Redesigning a minibinder against an ASCH domain

The binder covers a surface of a Bacillota ASCH domain-containing protein where a strand with exposed aromatic side chains runs into a polar loop and then a helix. The target's sequence is: MEHIAYCDAKEKELQSLLDGTKTMLIRGAAGRKLPHGRVNEGEVIYLLENAGSATVRARAVVSFAWFSEKLTPEASSQIVKEHIAPLKLSAAQVKRWAGKRYLCLIGLADVRVIEPFAFLRTKSMDDWICIPSIKDVMA

The starting design is a 69-residue minibinder that meets this surface with its first two helices: QQSRRERLIARLIRLYITERNQLRQQSRSGNPREARREARQMRRNHMRQLRRHGNSPEARRVLRMLRSQ

Modelled complex:
């Protein structure tokens, strides 16, 4: 499996991943929404920003993957706050994730710029896409 | 490196402890049978996640601790 993840353009998330100040991605929801349970160490993640066209600009390799069971708001908040540094979370992003019932922590290695390419966006509104291969969705 | 792997295992251990403490708090005020079922499920999940990161002495120690519960 390979992945496409949207980075927060307003928070400069992709730049922080590329310069190494951010080494981890977080996702969370009330249920087991993607990518919960769907990411393994060694898999490739393609990265783009959530502002503009569906154009992939970078790739990384999963170095760490962890998925919670159902969390209380207190445990969820504790986990988010304990990972502020690798996640490089702003106050707004802490507020977004703290208290989510299910959390996903995805560590990244080998983050690098690649030649940009467009991909065929699905009708899903998710900001994480799991696919058998990126070649299946390249435009 | 070996130091990087040790840090990853330590992170997994801290995450397990956080979820375990939460479950212990809930079982004091909830249904004991549901709590035990959830504990077994959580333990299985963390054992699976630990195995993804190799067989370091730290991971083996944690796996032994999880099996004894």
């Amino acid at each position: 499996m390979e992945h496409i993840a949207y980075c927060d353009a307003k928070e400069k998330e992709l730049q922080s991943l590329l310069d190494g100040t951010k080494t981890m991605l977080i996702r969370g929801a009330a249920g087991r929404k993607l990518p919960h349970g769907r990411v393994n160490e060694g898999e490739v993640i393609y990265l783009l920003e959530n502002a503009g066209s569906a154009t992939v600009r970078a790739r990384a390799v999963v170095s760490f993957a962890w998925f919670s069971e159902k969390l209380t708001p207190e445990a969820s908040s504790q986990i988010v706050k304990e990972h502020i540094a690798p996640l490089k979370l702003s106050a707004a992003q802490v507020k977004r994730w703290a208290g989510k019932r299910y959390l996903c922590l995805i560590g990244l290695a080998d983050v690098r710029v690649i030649e940009p390419f467009a991909f065929l966006r699905t009708k899903s509104m998710d900001d994480w896409i799991c696919i058998p291969s990126i070649k299946d969705v390249m435009a | 490196q070996q130091s990087r792997r040790e840090r990853l295992i330590a992170r997994l251990i801290r995450l397990y402890i956080t979820e375990r403490n939460q479950l212990r708090q809930q079982s004091r005020s909830g249904n004991p049978r549901e709590a035990r079922r959830e504990a077994r499920q959580m333990r299985r999940n963390h054992m699976r996640q630990l195995r993804r990161h190799g067989n370091s002495p730290e991971a083996r120690r944690v796996l032994r601790m999880l099996r004894s519960q």

Every structure and binding effect described here is a computational prediction, not a measurement. Each round mutates the template, the best design so far, and is compared with it. Mutations are always in the binder.

Round 1 tries R4->Y, and predicted affinity for the target is reduced. On helix 1, arginine hydrogen-bonds to target S63, whereas tyrosine rests against that residue and bonds to its backbone. Binder R11 and T18 also lose their hydrogen bonds to target H83 and Q78, so the cost may arise farther along the helix.

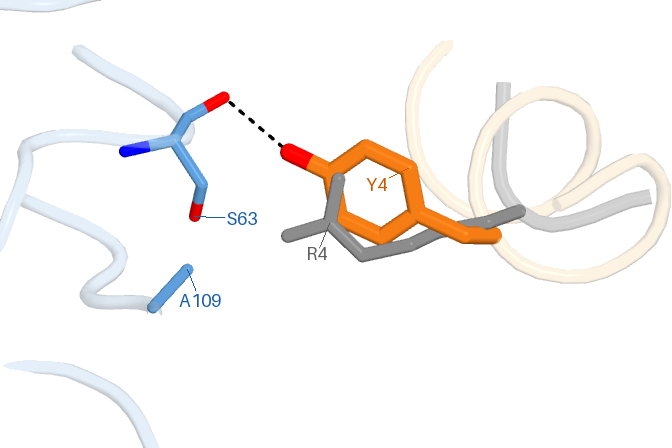
R4->Y beside target S63 and A109, with the old side chain gray, the new one orange and target residues blue. These views use one predicted model apiece and draw its polar contacts as dashes; the discussion ignores those that don't recur across predictions.

For the R11->Y + R52->E variant in round 2, predicted affinity relative to the template falls sharply. R11 lies against target M24, F64 and H83, while R52 on helix 2 only grazes the surface near target E41. The variant cannot be placed reliably. A rigid ring may fit poorly at 11, or the new acid may be repelled by that glutamate.

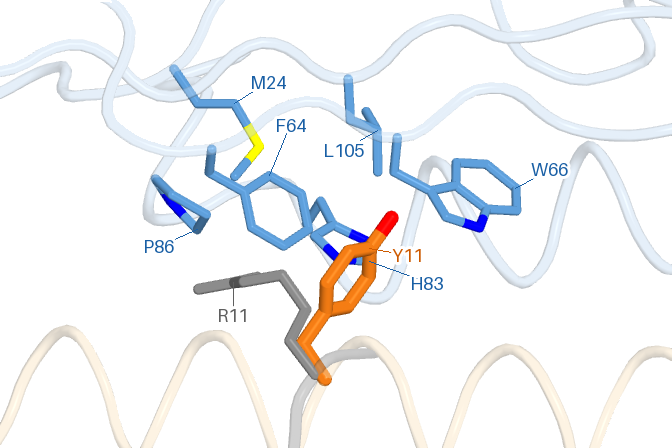
R11->Y overlaid on the template's pose, near target M24, F64 and H83.

With Y16->F + S29->R in round 3, the predicted binding affinity improves. Neither original helix 1 residue keeps steady contact with the target. Without the hydroxyl, F16 settles against target W66, while R29 stays clear. That aromatic contact is a plausible cause, although the mutations are not tested apart. Both enter the template.

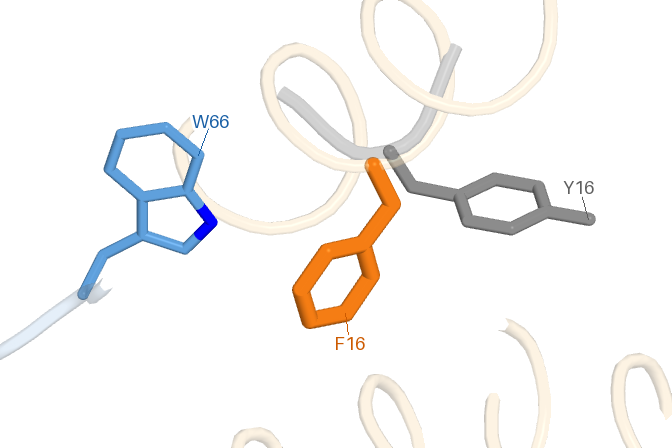
Y16->F beside target W66.

Round 4 combines R4->H + L15->F + Q26->E, after which predicted affinity is greatly reduced. R4 has no stable contact in this template, and Q26 touches target T72. L15 nestles among target F64, W66, I79, H83 and L105, where a larger ring could be hard to accommodate. No dependable pose emerges to check this.

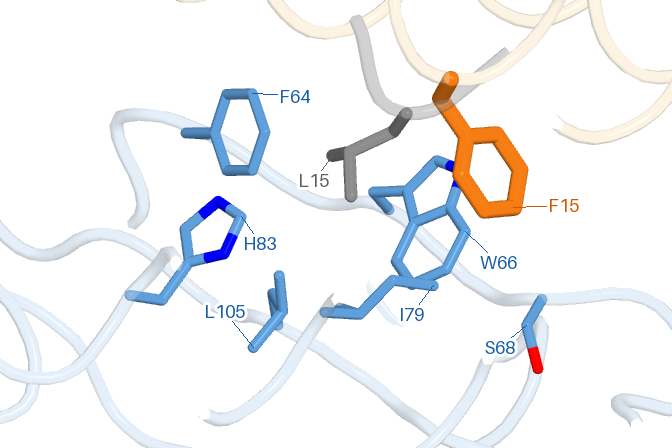
L15->F overlaid on the template's pose, among target F64, W66, I79, H83 and L105.

For N45->Q + H46->L in round 5, modelled affinity falls far below the template's. On helix 2, N45 hydrogen-bonds to target E69, but the longer glutamine bonds to the backbone of target F67 instead. Position 46 makes no lasting contact either way. Binder L12 and F16 both leave target W66, suggesting a shifted fit.

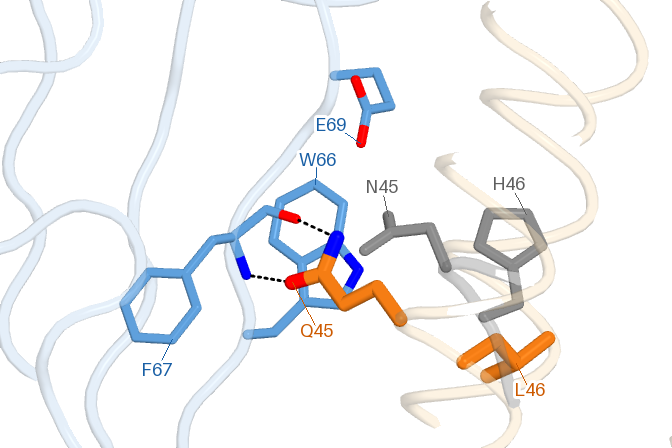
N45->Q + H46->L near target W66, F67 and E69.

Round 6 brings F16->Y + E19->D, and the predicted binding affinity declines steeply. Both template residues lie against target W66, and E19 also hydrogen-bonds to the backbone of target E69. Aspartate keeps the charge but is one carbon shorter, so it may not reach. The variant's placement is too uncertain to tell.

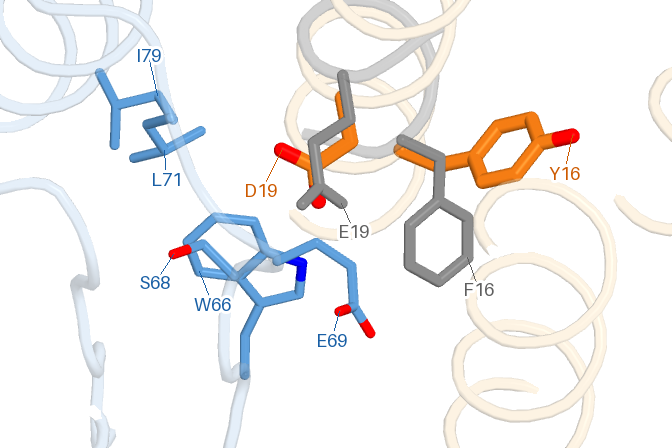
E19->D + F16->Y near target W66, S68, E69 and L71.

After L15->M + R52->Y in round 7, expected affinity is much reduced. Flexible methionine replaces the branched leucine in the hydrophobic patch, and a ring replaces the arginine now resting on target F67. Either could spoil the fit, and the model finds no convincing arrangement.

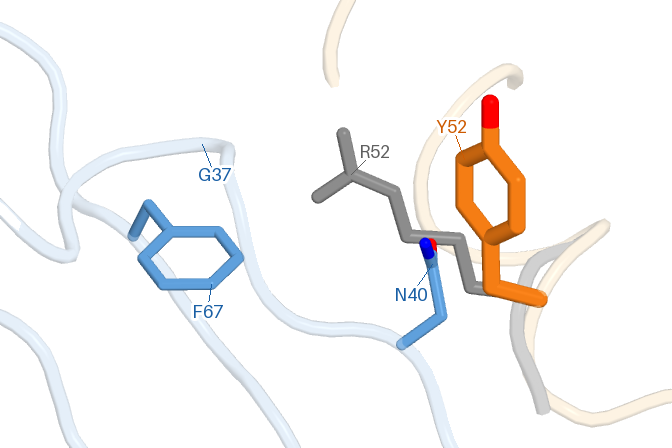
R52->Y overlaid on the template's pose, near target G37, N40 and F67.

For I17->R in round 8, predicted affinity relative to the template rises. Neither side chain holds a contact with the target, though neighboring T18 regains its hydrogen bond to target Q78. Arginine may suit an exposed helical position better than isoleucine, but direct contacts do not explain the gain. R17 is kept.

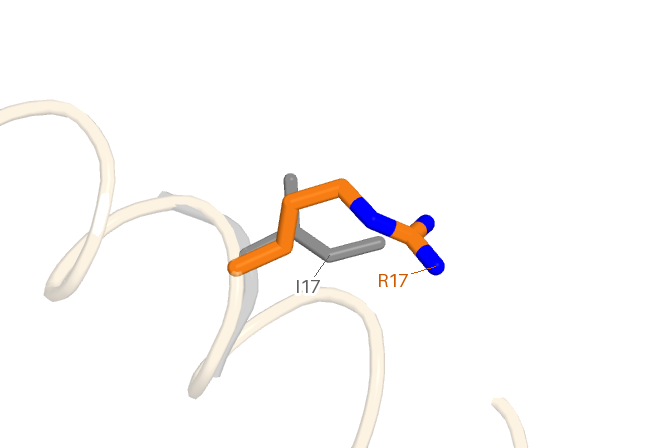
I17->R, with no target residue close enough to draw.

Round 9 tests R5->A + R11->I + E19->N, and the computed binding affinity declines heavily. These mutations remove the groups that form a salt bridge to target E41 and a hydrogen bond to target H83, and shorten the side chain reaching the backbone of target E69. No reliable pose remains to show which matters.

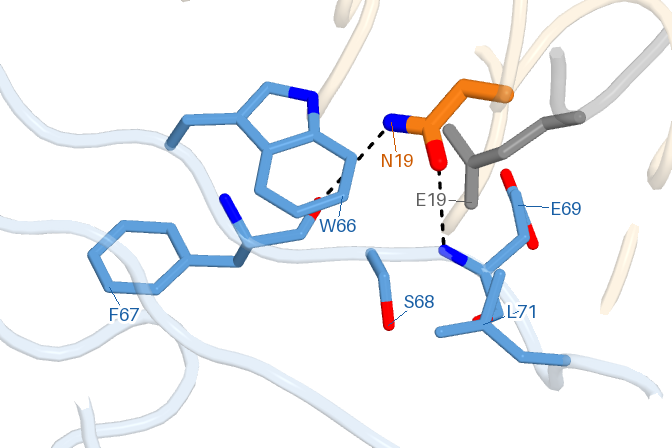
E19->N near target W66, S68 and E69.

Predicted affinity after R5->F + L12->D + N45->L, in round 10, is sharply reduced, and the binder's position is unresolved. Hydrophobic residues replace the polar partners of target E41 and E69, while an acid replaces the leucine lying on target F64 and W66. Burying a charge against aromatic rings is usually costly, which makes D12 a likely contributor.

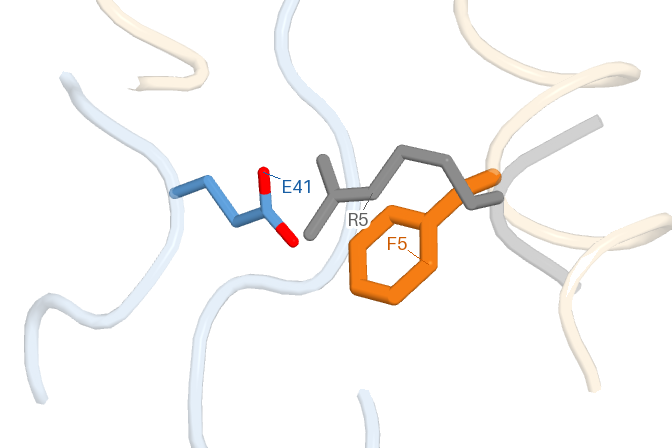
R5->F overlaid on the template's pose, beside target E41.

For T18->I + E38->A + Q41->R in round 11, predicted affinity rises above the template's. Isoleucine gives up threonine's hydrogen bond to target Q78 but lays more hydrocarbon against target A75, Q78 and I79. Binder R14 also gains a salt bridge to target E82. The two helix 2 positions have no steady contacts, so I18 is the likeliest cause, though it is not isolated. All three are carried forward.

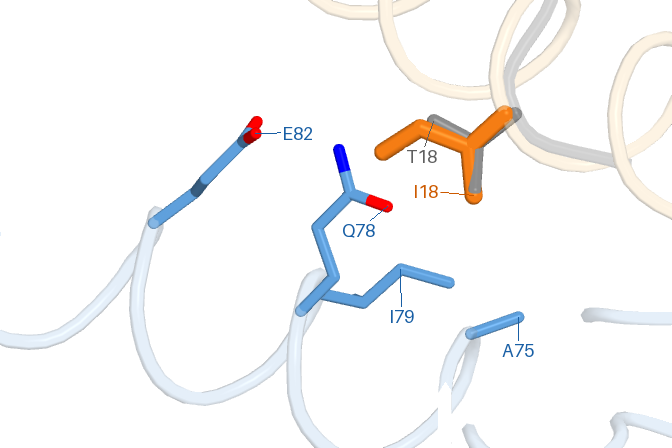
T18->I beside target A75, Q78, I79 and E82.

With I18->S + H53->T in round 12, the predicted binding affinity declines markedly. Small serine offers little to the target helix, and threonine is shorter than H53, which touches target F64 and hydrogen-bonds to the backbone of target A65. Both helices may lose their hold, though no trustworthy pose confirms it.

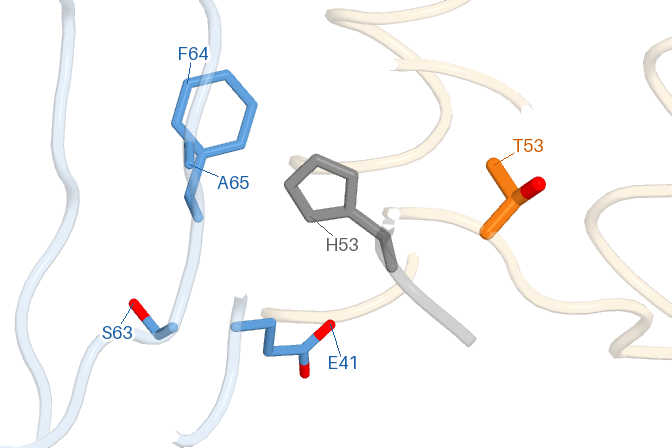
H53->T overlaid on the template's pose, near target E41, F64 and A65.

Round 13 introduces Q22->S + M47->I + H53->Y, and predicted affinity is essentially unchanged. Serine keeps a hydrogen bond to target T72 but loses glutamine's backbone bonds and packing around that loop. Tyrosine preserves the bond to target A65, and position 47 stays off the interface. New contacts, including a bond from binder E19 to target W66, may compensate. The template is retained.

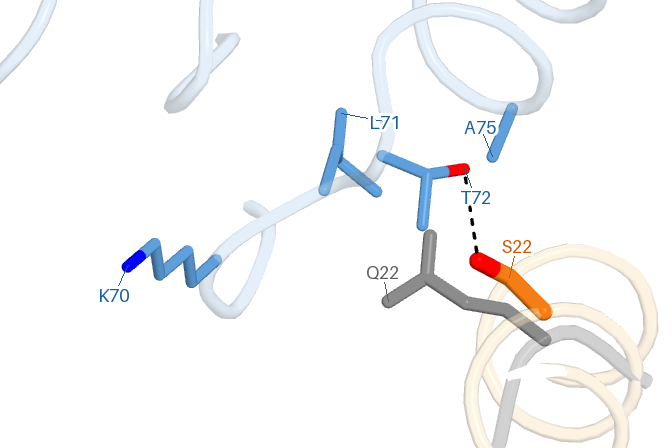
Q22->S beside target K70, L71, T72 and A75.

For R11->N in round 14, modelled affinity relative to the template falls. Asparagine still hydrogen-bonds to target H83 and touches F64, but no longer reaches M24. Arginine's long hydrocarbon stem therefore seems to contribute alongside its polar tip.

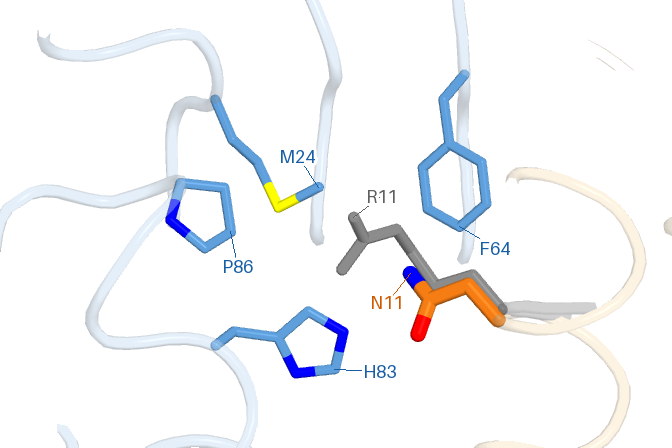
R11->N near target M24, F64, H83 and P86.

With R5->A in round 15, the predicted binding affinity holds about steady. The salt bridge to target E41 disappears and alanine makes no replacement contact. Water may already compete strongly with this ion pair, and its loss alone seems unlikely to explain round 9. The template keeps R5.

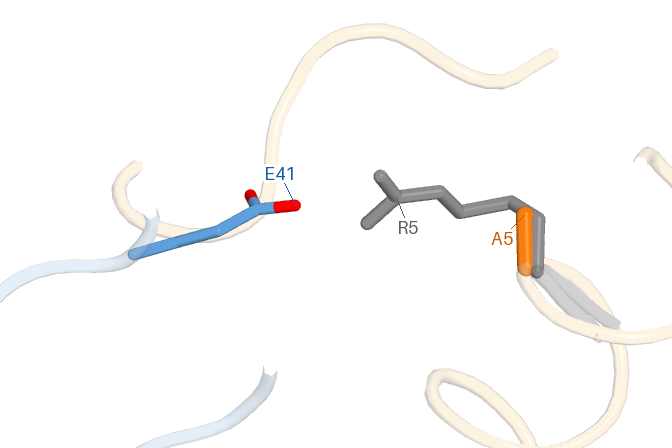
R5->A beside target E41.

After L8->I + M42->A + N45->Q in round 16, predicted affinity is greatly reduced. I8 still lies on target F64, and A42 merely brushes target E69. Q45 again trades E69 for the F67 backbone, and binder L12 and L15 lose contact with target W66 and F64, respectively. Binder R41 also approaches the like-charged target R32.

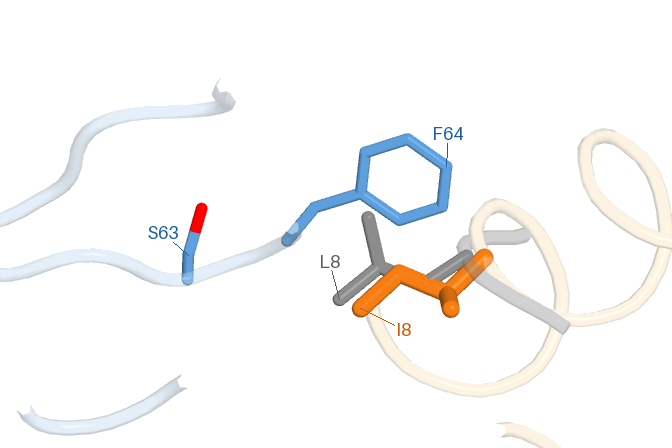
L8->I beside target S63 and F64.

For R11->N + L23->Y + N45->Q in round 17, computed affinity falls far below the template's. N11 keeps only its target H83 contact, and position 23 remains away from the interface. Q45 makes the same switch, and binder L12 again leaves target W66. The loss exceeds that of R11->N alone, and the recurring pattern points to Q45, although it is never tested singly.

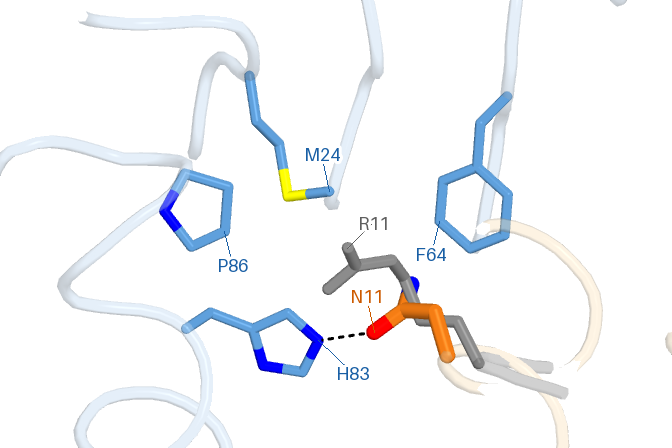
R11->N near target M24, F64 and H83.

Round 18 makes R11->P + F16->Y + R52->E, and the predicted binding affinity declines severely, leaving no credible pose. Proline removes arginine's reach and tends to disrupt helices. F16 only skims target W66 here, while R52 hydrogen-bonds to target N40 and rests on F67, contacts that glutamate may not sustain.

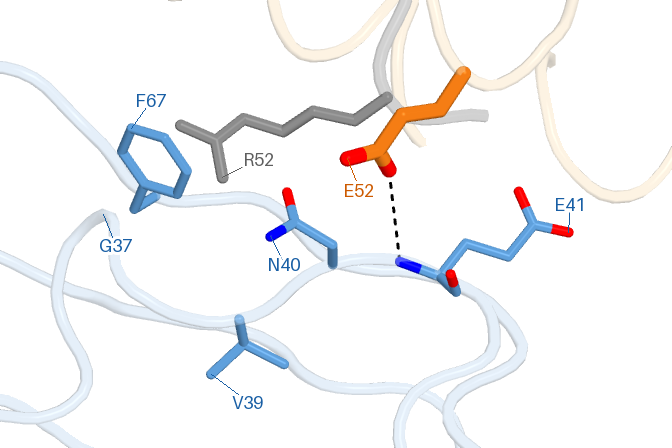
R52->E near target N40, E41 and F67.

The best design is the template from round 11, carrying Y16->F + I17->R + T18->I + S29->R + E38->A + Q41->R. Its modelled interface is confident, and it is predicted to bind far better than the start. Its sequence is: QQSRRERLIARLIRLFRIERNQLRQQSRRGNPREARRAARRMRRNHMRQLRRHGNSPEARRVLRMLRSQ

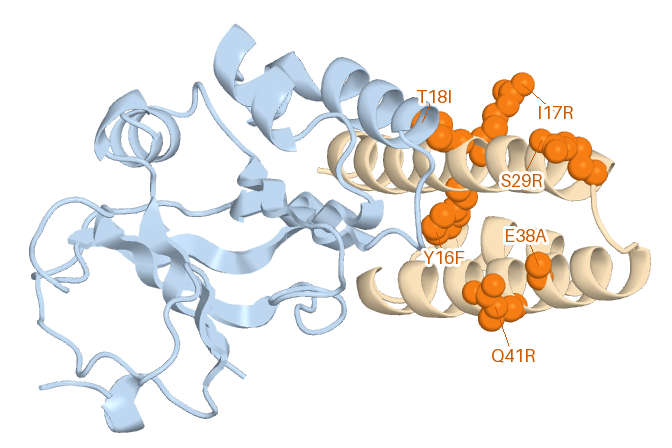
The final complex, with the target pale blue, the binder pale orange and side chains that differ from the start as orange spheres.

For this target, the predictions favor a hydrophobic stripe on helix 1: binder L8, L12 and L15 over the patch around target F64 and W66, and I18 against target A75 and I79. They prefer phenylalanine at 16, though its contact is marginal in the end, and arginine at 17, off the interface. Around the stripe, they favor polar side chains of suitable length: binder R11 spanning target M24 and H83, E19 and N45 reaching target E69, and R52 lying on target F67. Position 53 appears to accept either histidine or tyrosine as a partner for the target's A65 backbone, while the R5 salt bridge and the full reach of Q22 look dispensable.

The clearest thing to avoid is shortening R11, and the predictions also disfavor tyrosine at 4. Evidence from combined mutations, which is less certain, argues against lengthening N45, shortening E19, replacing L15 or R52, and putting a charge into the hydrophobic stripe.